# Fitting a helical minibinder to a YadA domain

A sheet of β-strands poses an awkward chemical problem. Its backbone hydrogen bonds are largely spoken for, and a binder must negotiate a broad surface where nonpolar side chains lie beside polar and charged ones. The site here is such a stretch of strands, on a YadA C-terminal domain-containing protein from an unclassified Aliivibrio. The binder has three helices and 71 residues.

Target sequence: HIALSANQNTVNNADLISSNSDAVDKNTADIQQNTNDIKDLRSDFKEMGKRVDGTAAMGMATSSLFQPYGIGKANVTVGLGNYNGANAVAFGSGIRIDEHVALRANVAYVDSTNDTGFGVGASYEW

Starting binder: DKELEKAFKMFASFLVEVVGEEGAKEILEAIETEAKKMIKELKEQGSESSKKYEKLVKKMLKEVKKAIKEL

Backbone model:
């Protein structure tokens, strides 16, 4: 009876060792996947930083555009922007329809990410 | 690129709605003219900064020309 009990423990231990080996193999594969995912996330984070800088540069470019001042007049305007080395250009146009209403629009482009923007605006004065 | 082309189409469409097709063409042609002048001035300056902006303005000019053609 002691010999049968010892043999059963040996068999159970072999099964546990095999199961542990399978678990270690799976954990090793999961660690590799996690390592690759972390690498991808770090790359994405760096790209996000570039987009933030580019977006800020685009904002500088668009905020430098002028509206039309003359009633009944249209304009063409250009702005340049830089933020942390990102560069942007914006072109805009608008019209002051009458003494109350003006409309304008713009297109902007950033070199670092090749991002683009389009905006429209309206104003009413009384 | 494809996003910049789309943006200029939206810009041109806005201009057509506000000042009509002929007015939109006049504005886009003025943008083309000023972009060409700007490229020339940036090229004459020749600094590293000017070269970066020249490249950007050339890209914008390409899309302005396309928008004019599609009116």
């Amino acid at each position: 009876h002691i010999a049968l009990s010892a043999n059963q423990n040996t068999v159970n231990n072999a099964d546990l060792i095999s199961s542990n080996s399978d678990a270690v193999d799976k954990n090793t594969a999961d660690i590799q996947q996690n390592t690759n995912d972390i690498k991808d996330l770090r790359s994405d984070f760096k790209e996000m930083g570039k987009r933030v800088d580019g977006t800020a540069a685009m904002g500088m470019a668009t905020s430098s555009l002028f509206q039309p001042y003359g009633i009944g007049k249209a304009n063409v305007t250009v702005g340049l922007g830089n933020y942390n080395g990102a560069n942007a250009v914006a072109f805009g146009s608008g019209i002051r329809i009458d003494e109350h209403v003006a409309l304008r629009a713009n297109v902007a482009y950033v070199d670092s990410t090749n991002d683009t923007g389009f905006g429209v605006g309206a104003s009413y004065e009384w | 690129d494809k996003e910049l082309e789309k943006a200029f189409k939206m810009f041109a469409s806005f201009l057509v709605e506000v000042v009509g097709e002929e007015g939109a063409k006049e504005i886009l042609e003025a943008i083309e003219t000023e972009a060409k002048k700007m490229i020339k001035e940036l090229k004459e300056q020749g600094s590293e900064s000017s070269k970066k902006y020249e490249k950007l303005v050339k890209k914008m000019l390409k899309e302005v020309k396309k928008a004019i053609k599609e009116l």

Every structure and binding outcome below is a computer prediction, and none is measured. Each mutant is built on the best design so far, called the template, and compared with it. Residues numbered up to 71 belong to the binder; all target residues discussed have higher numbers.

## 1. M10→Q + F11→H + I31→L

In helix 1, M10 touches target F118, while F11 covers S93, A105, N106, V107 and F118. In helix 2, I31 meets V76 and F91. Are these mutations favourable for binding?

Prediction: Yes, favourable. This mutant becomes the template.

Q10 and L31 keep the same partners. H11 gives up N106 but hydrogen bonds to S93. Elsewhere, F8, I27 and A30 gain nonpolar contacts, while K59 loses its hydrogen bond to Y109. The wider packing may explain the gain, though no single mutation can be credited.

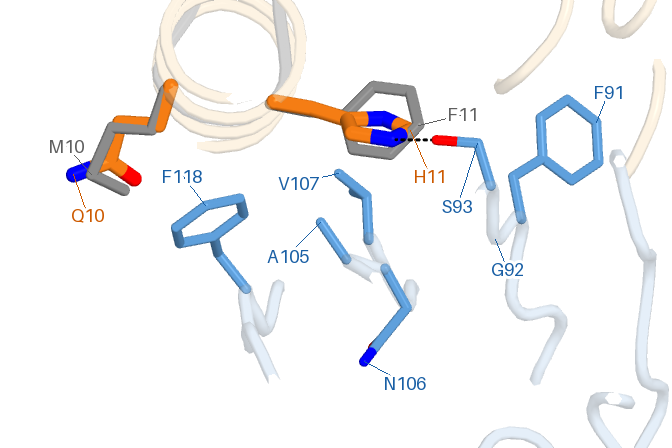
F11→H and M10→Q near S93, V107 and F118, with old side chains gray, new ones orange and target residues blue. The close-ups each come from a single predicted structure, whose polar contacts are dashed; the discussion ignores those that don't recur across predictions.

## 2. F14→M + L56→D + L61→M

F14 in helix 1 lies against R104, A105 and V120. In helix 3, L56 contacts N87, A88, V89, Y109 and D111, and L61 grazes F91. Is this combination deleterious to binding?

Prediction: Yes, deleterious. The template stays.

M14 retains only V120. D56 retains Y109 and D111, but puts its negative charge beside that of D111. Lost packing and repulsion probably outweigh the return of K59's hydrogen bond.

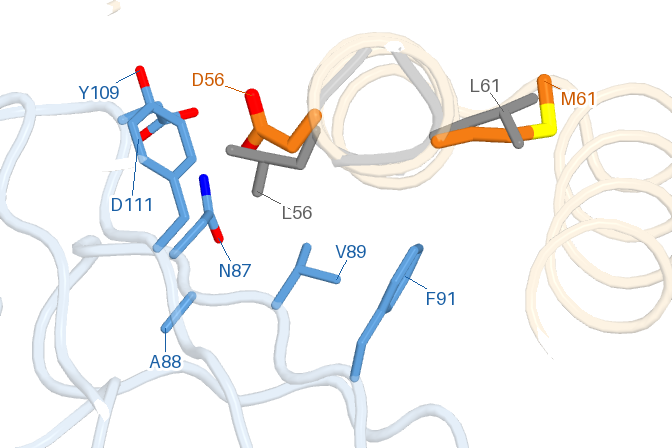
L56→D and L61→M with target V89, F91, Y109 and D111.

## 3. F14→M + E34→D + K52→R

F14 spans R104, A105 and V120, E34 in helix 2 rests on V76, and K52 in helix 3 brushes N87. Would these mutations make the binder better?

Prediction: Probably not; it looks far worse and is dropped.

M14 now holds only A105, the shorter D34 scarcely reaches V76, and R52 remains marginal. Flexible methionine seems a poor substitute for a broad ring, although its effect is not isolated.

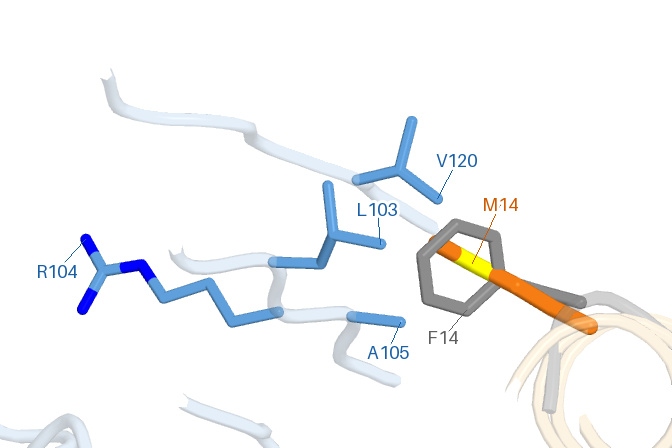
F14→M with target L103, R104, A105 and V120.

## 4. D1→A + F8→I + A35→L

The terminal D1 has no lasting target contact. F8 in helix 1 touches F91 and V107, and A35 in helix 2 also meets F91. Do these changes favour binding?

Prediction: No, they are unfavourable. The template stands.

I8 keeps both partners, but L35 contacts V78 instead of F91, and A30, V57 and M60 lose contacts. The bulkier leucine may shift how the helices sit on the sheet.

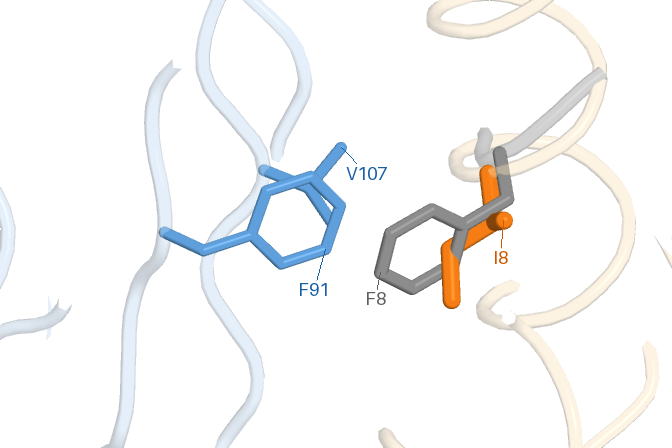
F8→I with target F91 and V107.

## 5. A7→M + F14→M + L31→E

A7 in helix 1 sits on V107, F14 on R104, A105 and V120, and L31 on V76 and F91. Does replacing them harm binding?

Prediction: Yes, severely. The mutant is discarded.

The binder cannot be placed reliably, so there are no new contacts to read. Burying glutamate against nonpolar V76 and F91 is a plausible cause, since a charge is costly to strip of water. Either methionine could also contribute.

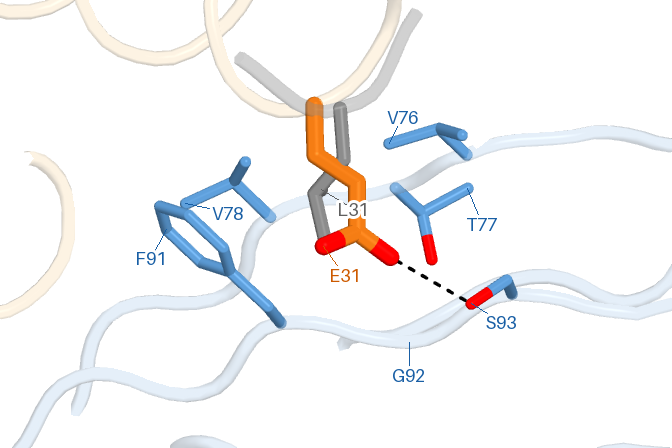
L31→E with target V76, V78 and F91.

## 6. E3→D + V18→A + E34→Q

In helix 1, E3 skims T116 and V18 touches L103. E34 lies against V76. Would this mutant be a better binder?

Prediction: Probably not; it looks about unchanged. The template is kept.

D3 and Q34 behave like their predecessors. A18 largely lets go of L103, but F14 picks it up, which may compensate.

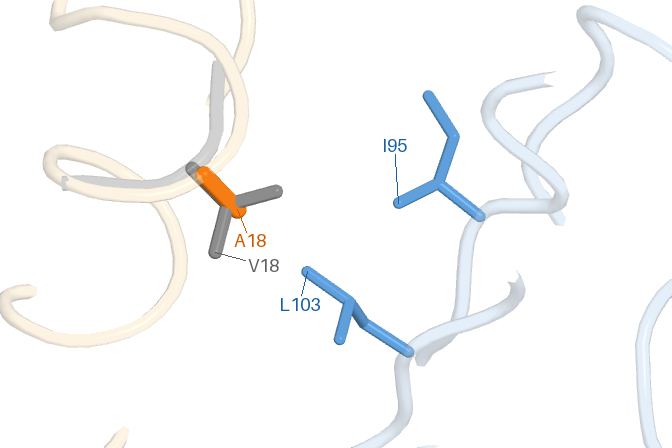
V18→A with target I95 and L103.

## 7. D1→Y + A7→N + H11→V

D1 has no steady partner, and A7 touches V107. H11 hydrogen bonds to S93 and contacts A105, V107 and F118. Is this a favourable set of mutations?

Prediction: No, strongly unfavourable. None is carried forward.

Y1 only brushes N114. N7 trades V107 for F118 and a hydrogen bond to T116, while V11 loses S93 and V107. The new bond apparently cannot make up for both positions leaving V107.

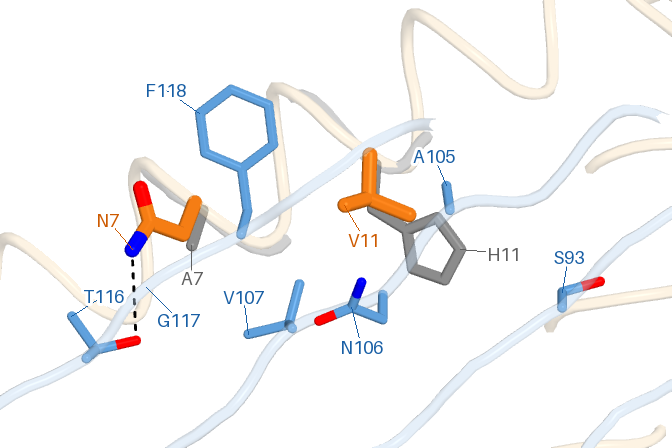
H11→V and A7→N with target S93, V107, T116 and F118.

## 8. E3→N + Y53→L + K65→R

Y53 in helix 3 leans on L80 and N87, and hydrogen bonds to N87 and the G81 backbone. E3 grazes T116, and K65, later in helix 3, has no stable target contact. Are these mutations deleterious?

Prediction: Yes, deleterious. The template remains.

L53 preserves the packing, but its side chain cannot form the hydrogen bonds. With N3 and R65 still peripheral, that loss is the likeliest explanation.

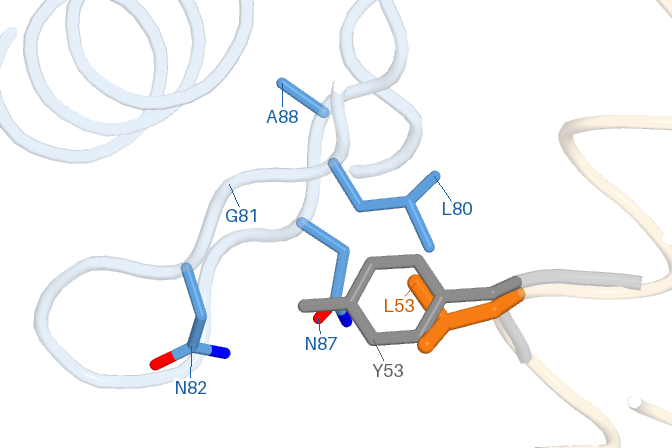
Y53→L with target L80, G81 and N87.

## 9. L31→A + L56→E

L31 covers V76 and F91, and L56 lies among N87, A88, V89, Y109 and D111. Would this pair of mutations improve the binder?

Prediction: Probably not; it looks much worse and is set aside.

A31 reaches the same partners with less surface. E56 leaves N87 and A88, adds V110 and hydrogen bonds to the D111 backbone, while K55 forms a salt bridge with D111. However, A30 loses V76, and V57 and V64 lose F91. The polar gains seem too small to repay the thinner nonpolar packing.

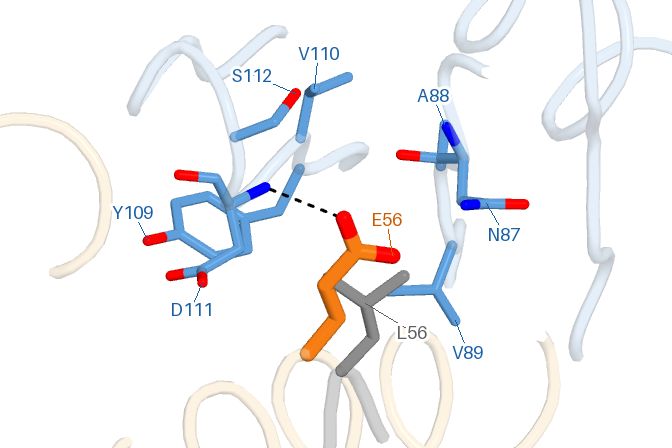
L56→E with target V89, Y109, V110 and D111.

## 10. H11→F + L56→I

H11 bonds to S93 and rests on A105, V107 and F118. L56 touches N87, A88, V89, Y109 and D111. Is changing both favourable for binding?

Prediction: Yes, favourable. This is the new template.

The restored F11 gives up the hydrogen bond but covers G92, S93 and N106 along with histidine's other partners. I56 keeps all but A88, and nearby K52, Y53 and V57 gain contacts. Broader ring packing, a better seated helix 3, or both could be responsible.

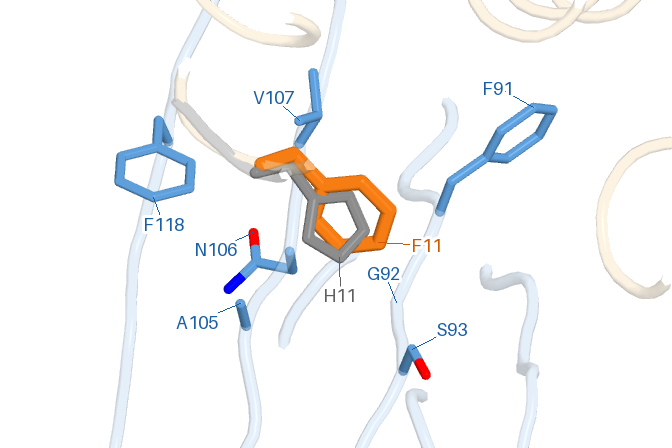
H11→F with target G92, S93, A105, N106, V107 and F118.

## 11. E3→S + F11→L + V18→S

E3 brushes T116, F11 spreads over G92, S93, A105, N106, V107 and F118, and V18 meets L103. Is this combination harmful to binding?

Prediction: No, it is roughly neutral. The template is unchanged.

L11 holds only A105 and V107, while S3 and S18 hardly reach the target. The shrinking contacts do not explain the tolerance, though A105 and V107 may be the partners that matter most to position 11.

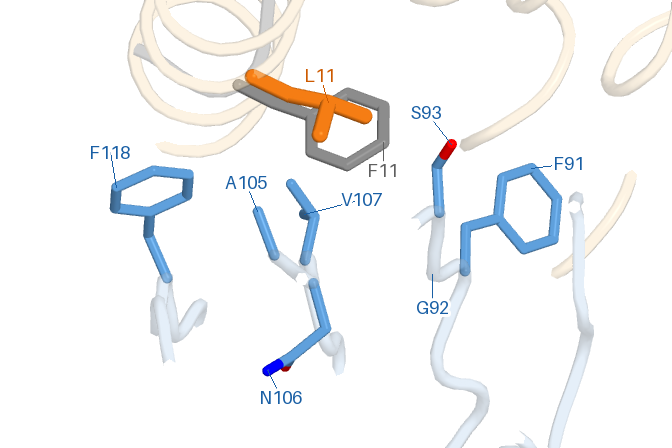
F11→L with target A105, V107 and F118.

## 12. E3→Q + F8→Y + L31→K

E3 skims T116, F8 contacts F91 and V107, and L31 contacts V76 and F91. Would these mutations give a better binder?

Prediction: Probably not; it looks far worse. The template holds.

Q3 stays peripheral and Y8 keeps both partners. K31 keeps its own and hydrogen bonds to the backbones of T77 and G92, while F11, F14 and Y53 each lose some packing. Those bonds may not cover the cost of burying lysine's charge, and Y8's hydroxyl could add a penalty.

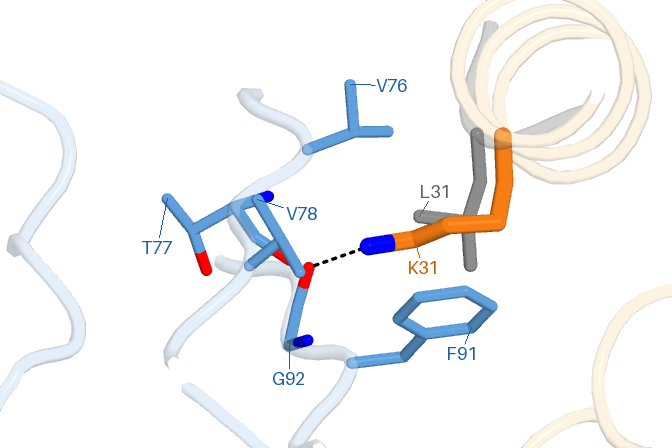
L31→K with target V76, T77, F91 and G92.

## 13. K59→V + V64→F

In helix 3, K59 lies along Y109 and hydrogen bonds to it, and V64 touches F91. Does this pair favour binding?

Prediction: No, it is unfavourable and is not kept.

V59 still touches Y109 without the bond, and F64 extends to V107 as well as F91. The missing bond or crowding by the new ring could account for the decline.

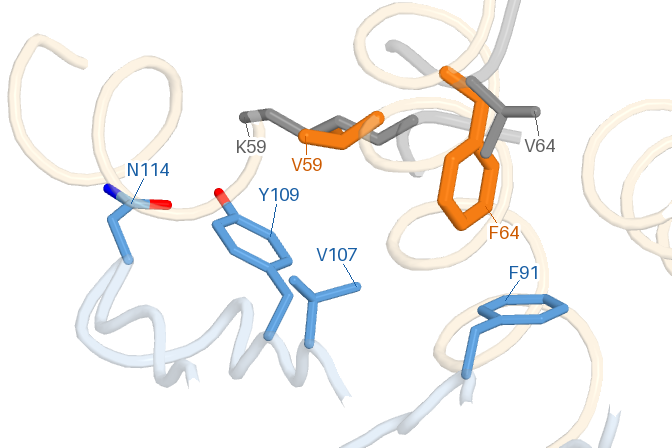
K59→V and V64→F with target F91, V107 and Y109.

## 14. I27→V + L31→F

In helix 2, I27 rests on A74, and L31 on V76 and F91. Are these mutations deleterious to binding?

Prediction: Yes, deleterious. The template stays.

V27 leaves A74. F31 adds G92 and S93, but A35, Y53 and M60 lose contacts as F14, V18 and I56 gain others. The larger ring may nudge the helices into a poorer fit.

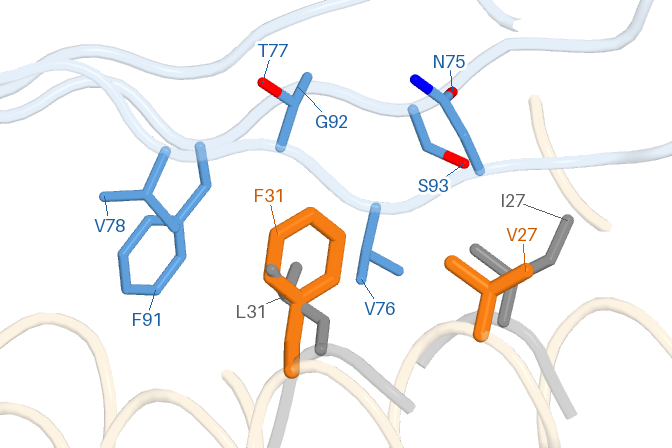
L31→F and I27→V with target V76, F91, G92 and S93.

## 15. E3→A + L4→F

Early in helix 1, E3 grazes T116 and L4 meets Y109. Would replacing them improve the binder?

Prediction: Probably not; it looks worse and is dropped.

A3 remains marginal. F4 keeps Y109 and adds T116, yet A7 loses V107 and A35 loses F91. Extra bulk at this end may loosen packing farther along.

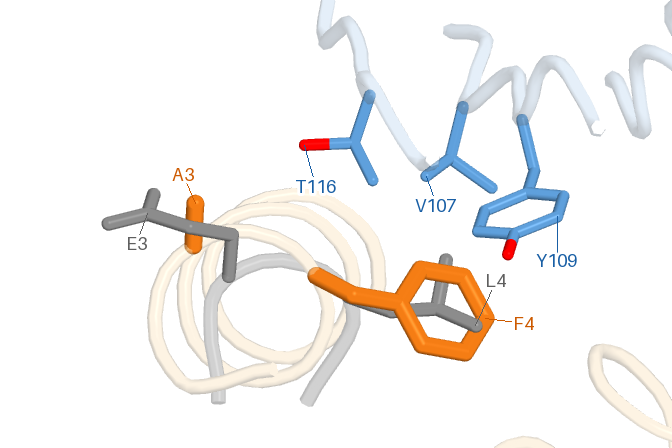
L4→F and E3→A with target V107, Y109 and T116.

## 16. L31→F + M60→G

L31 touches V76 and F91, while M60 in helix 3 stretches across V89, F91, V107, A108 and Y109. Is this a favourable change?

Prediction: No, highly unfavourable. The template is retained.

No dependable bound arrangement emerges. Glycine removes a well connected side chain and tends to destabilize helices. Because mutant 14 also carries L31→F and suffers less, M60→G probably does much of the damage.

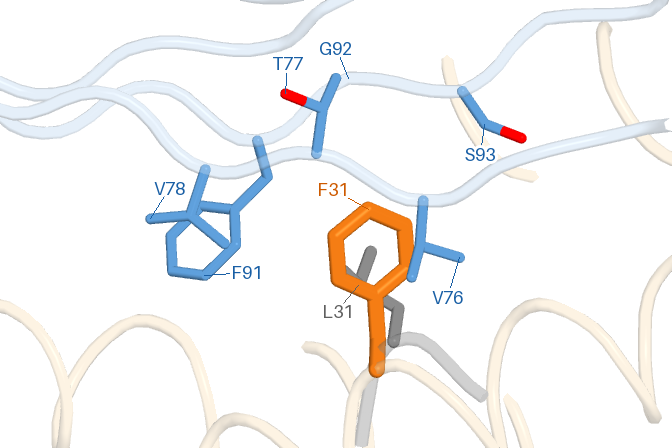
L31→F with target V76, V78 and F91.

## The resulting design

Mutant 10 is the best overall, with a confidently modelled interface and far better predicted binding than the start. Its net mutations are M10→Q + I31→L + L56→I, position 11 having returned to phenylalanine.

Final binder: DKELEKAFKQFASFLVEVVGEEGAKEILEALETEAKKMIKELKEQGSESSKKYEKIVKKMLKEVKKAIKEL

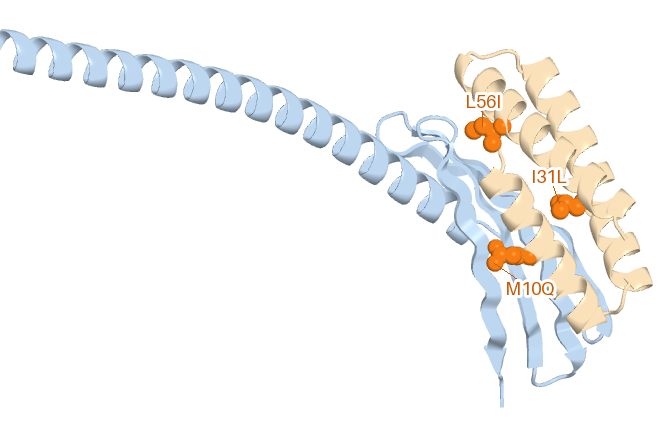
The final complex, with the target pale blue, the binder pale orange and side chains that differ from the start as orange spheres.

## What this target wants

The predictions favour well fitted nonpolar packing from all three helices, especially over target F91 and V107. Since every mutant combines mutations, preferences at single positions are inferences.

In helix 1, they favour L4 against Y109, small A7 and aromatic F8 over V107, and F14 across R104, A105 and V120. Position 11 appears to need a side chain reaching both A105 and V107, as phenylalanine, histidine and leucine do. Q10 is accommodated beside F118, and positions 3 and 18 look tolerant.

In helix 2, a medium aliphatic side chain at 31 suits V76 and F91; mutants with a charge, alanine or phenylalanine there all fare worse. Helix 3 does best with Y53 hydrogen bonding to G81 and N87, an aliphatic residue at 56, K59 bonding to Y109, and M60 bridging the strands.

The predictions discourage acids near target D111, buried charges beside F91, and added bulk where the fit is already close. An extra hydrogen bond or contact is not expected to strengthen binding if it comes at the expense of the surrounding packing.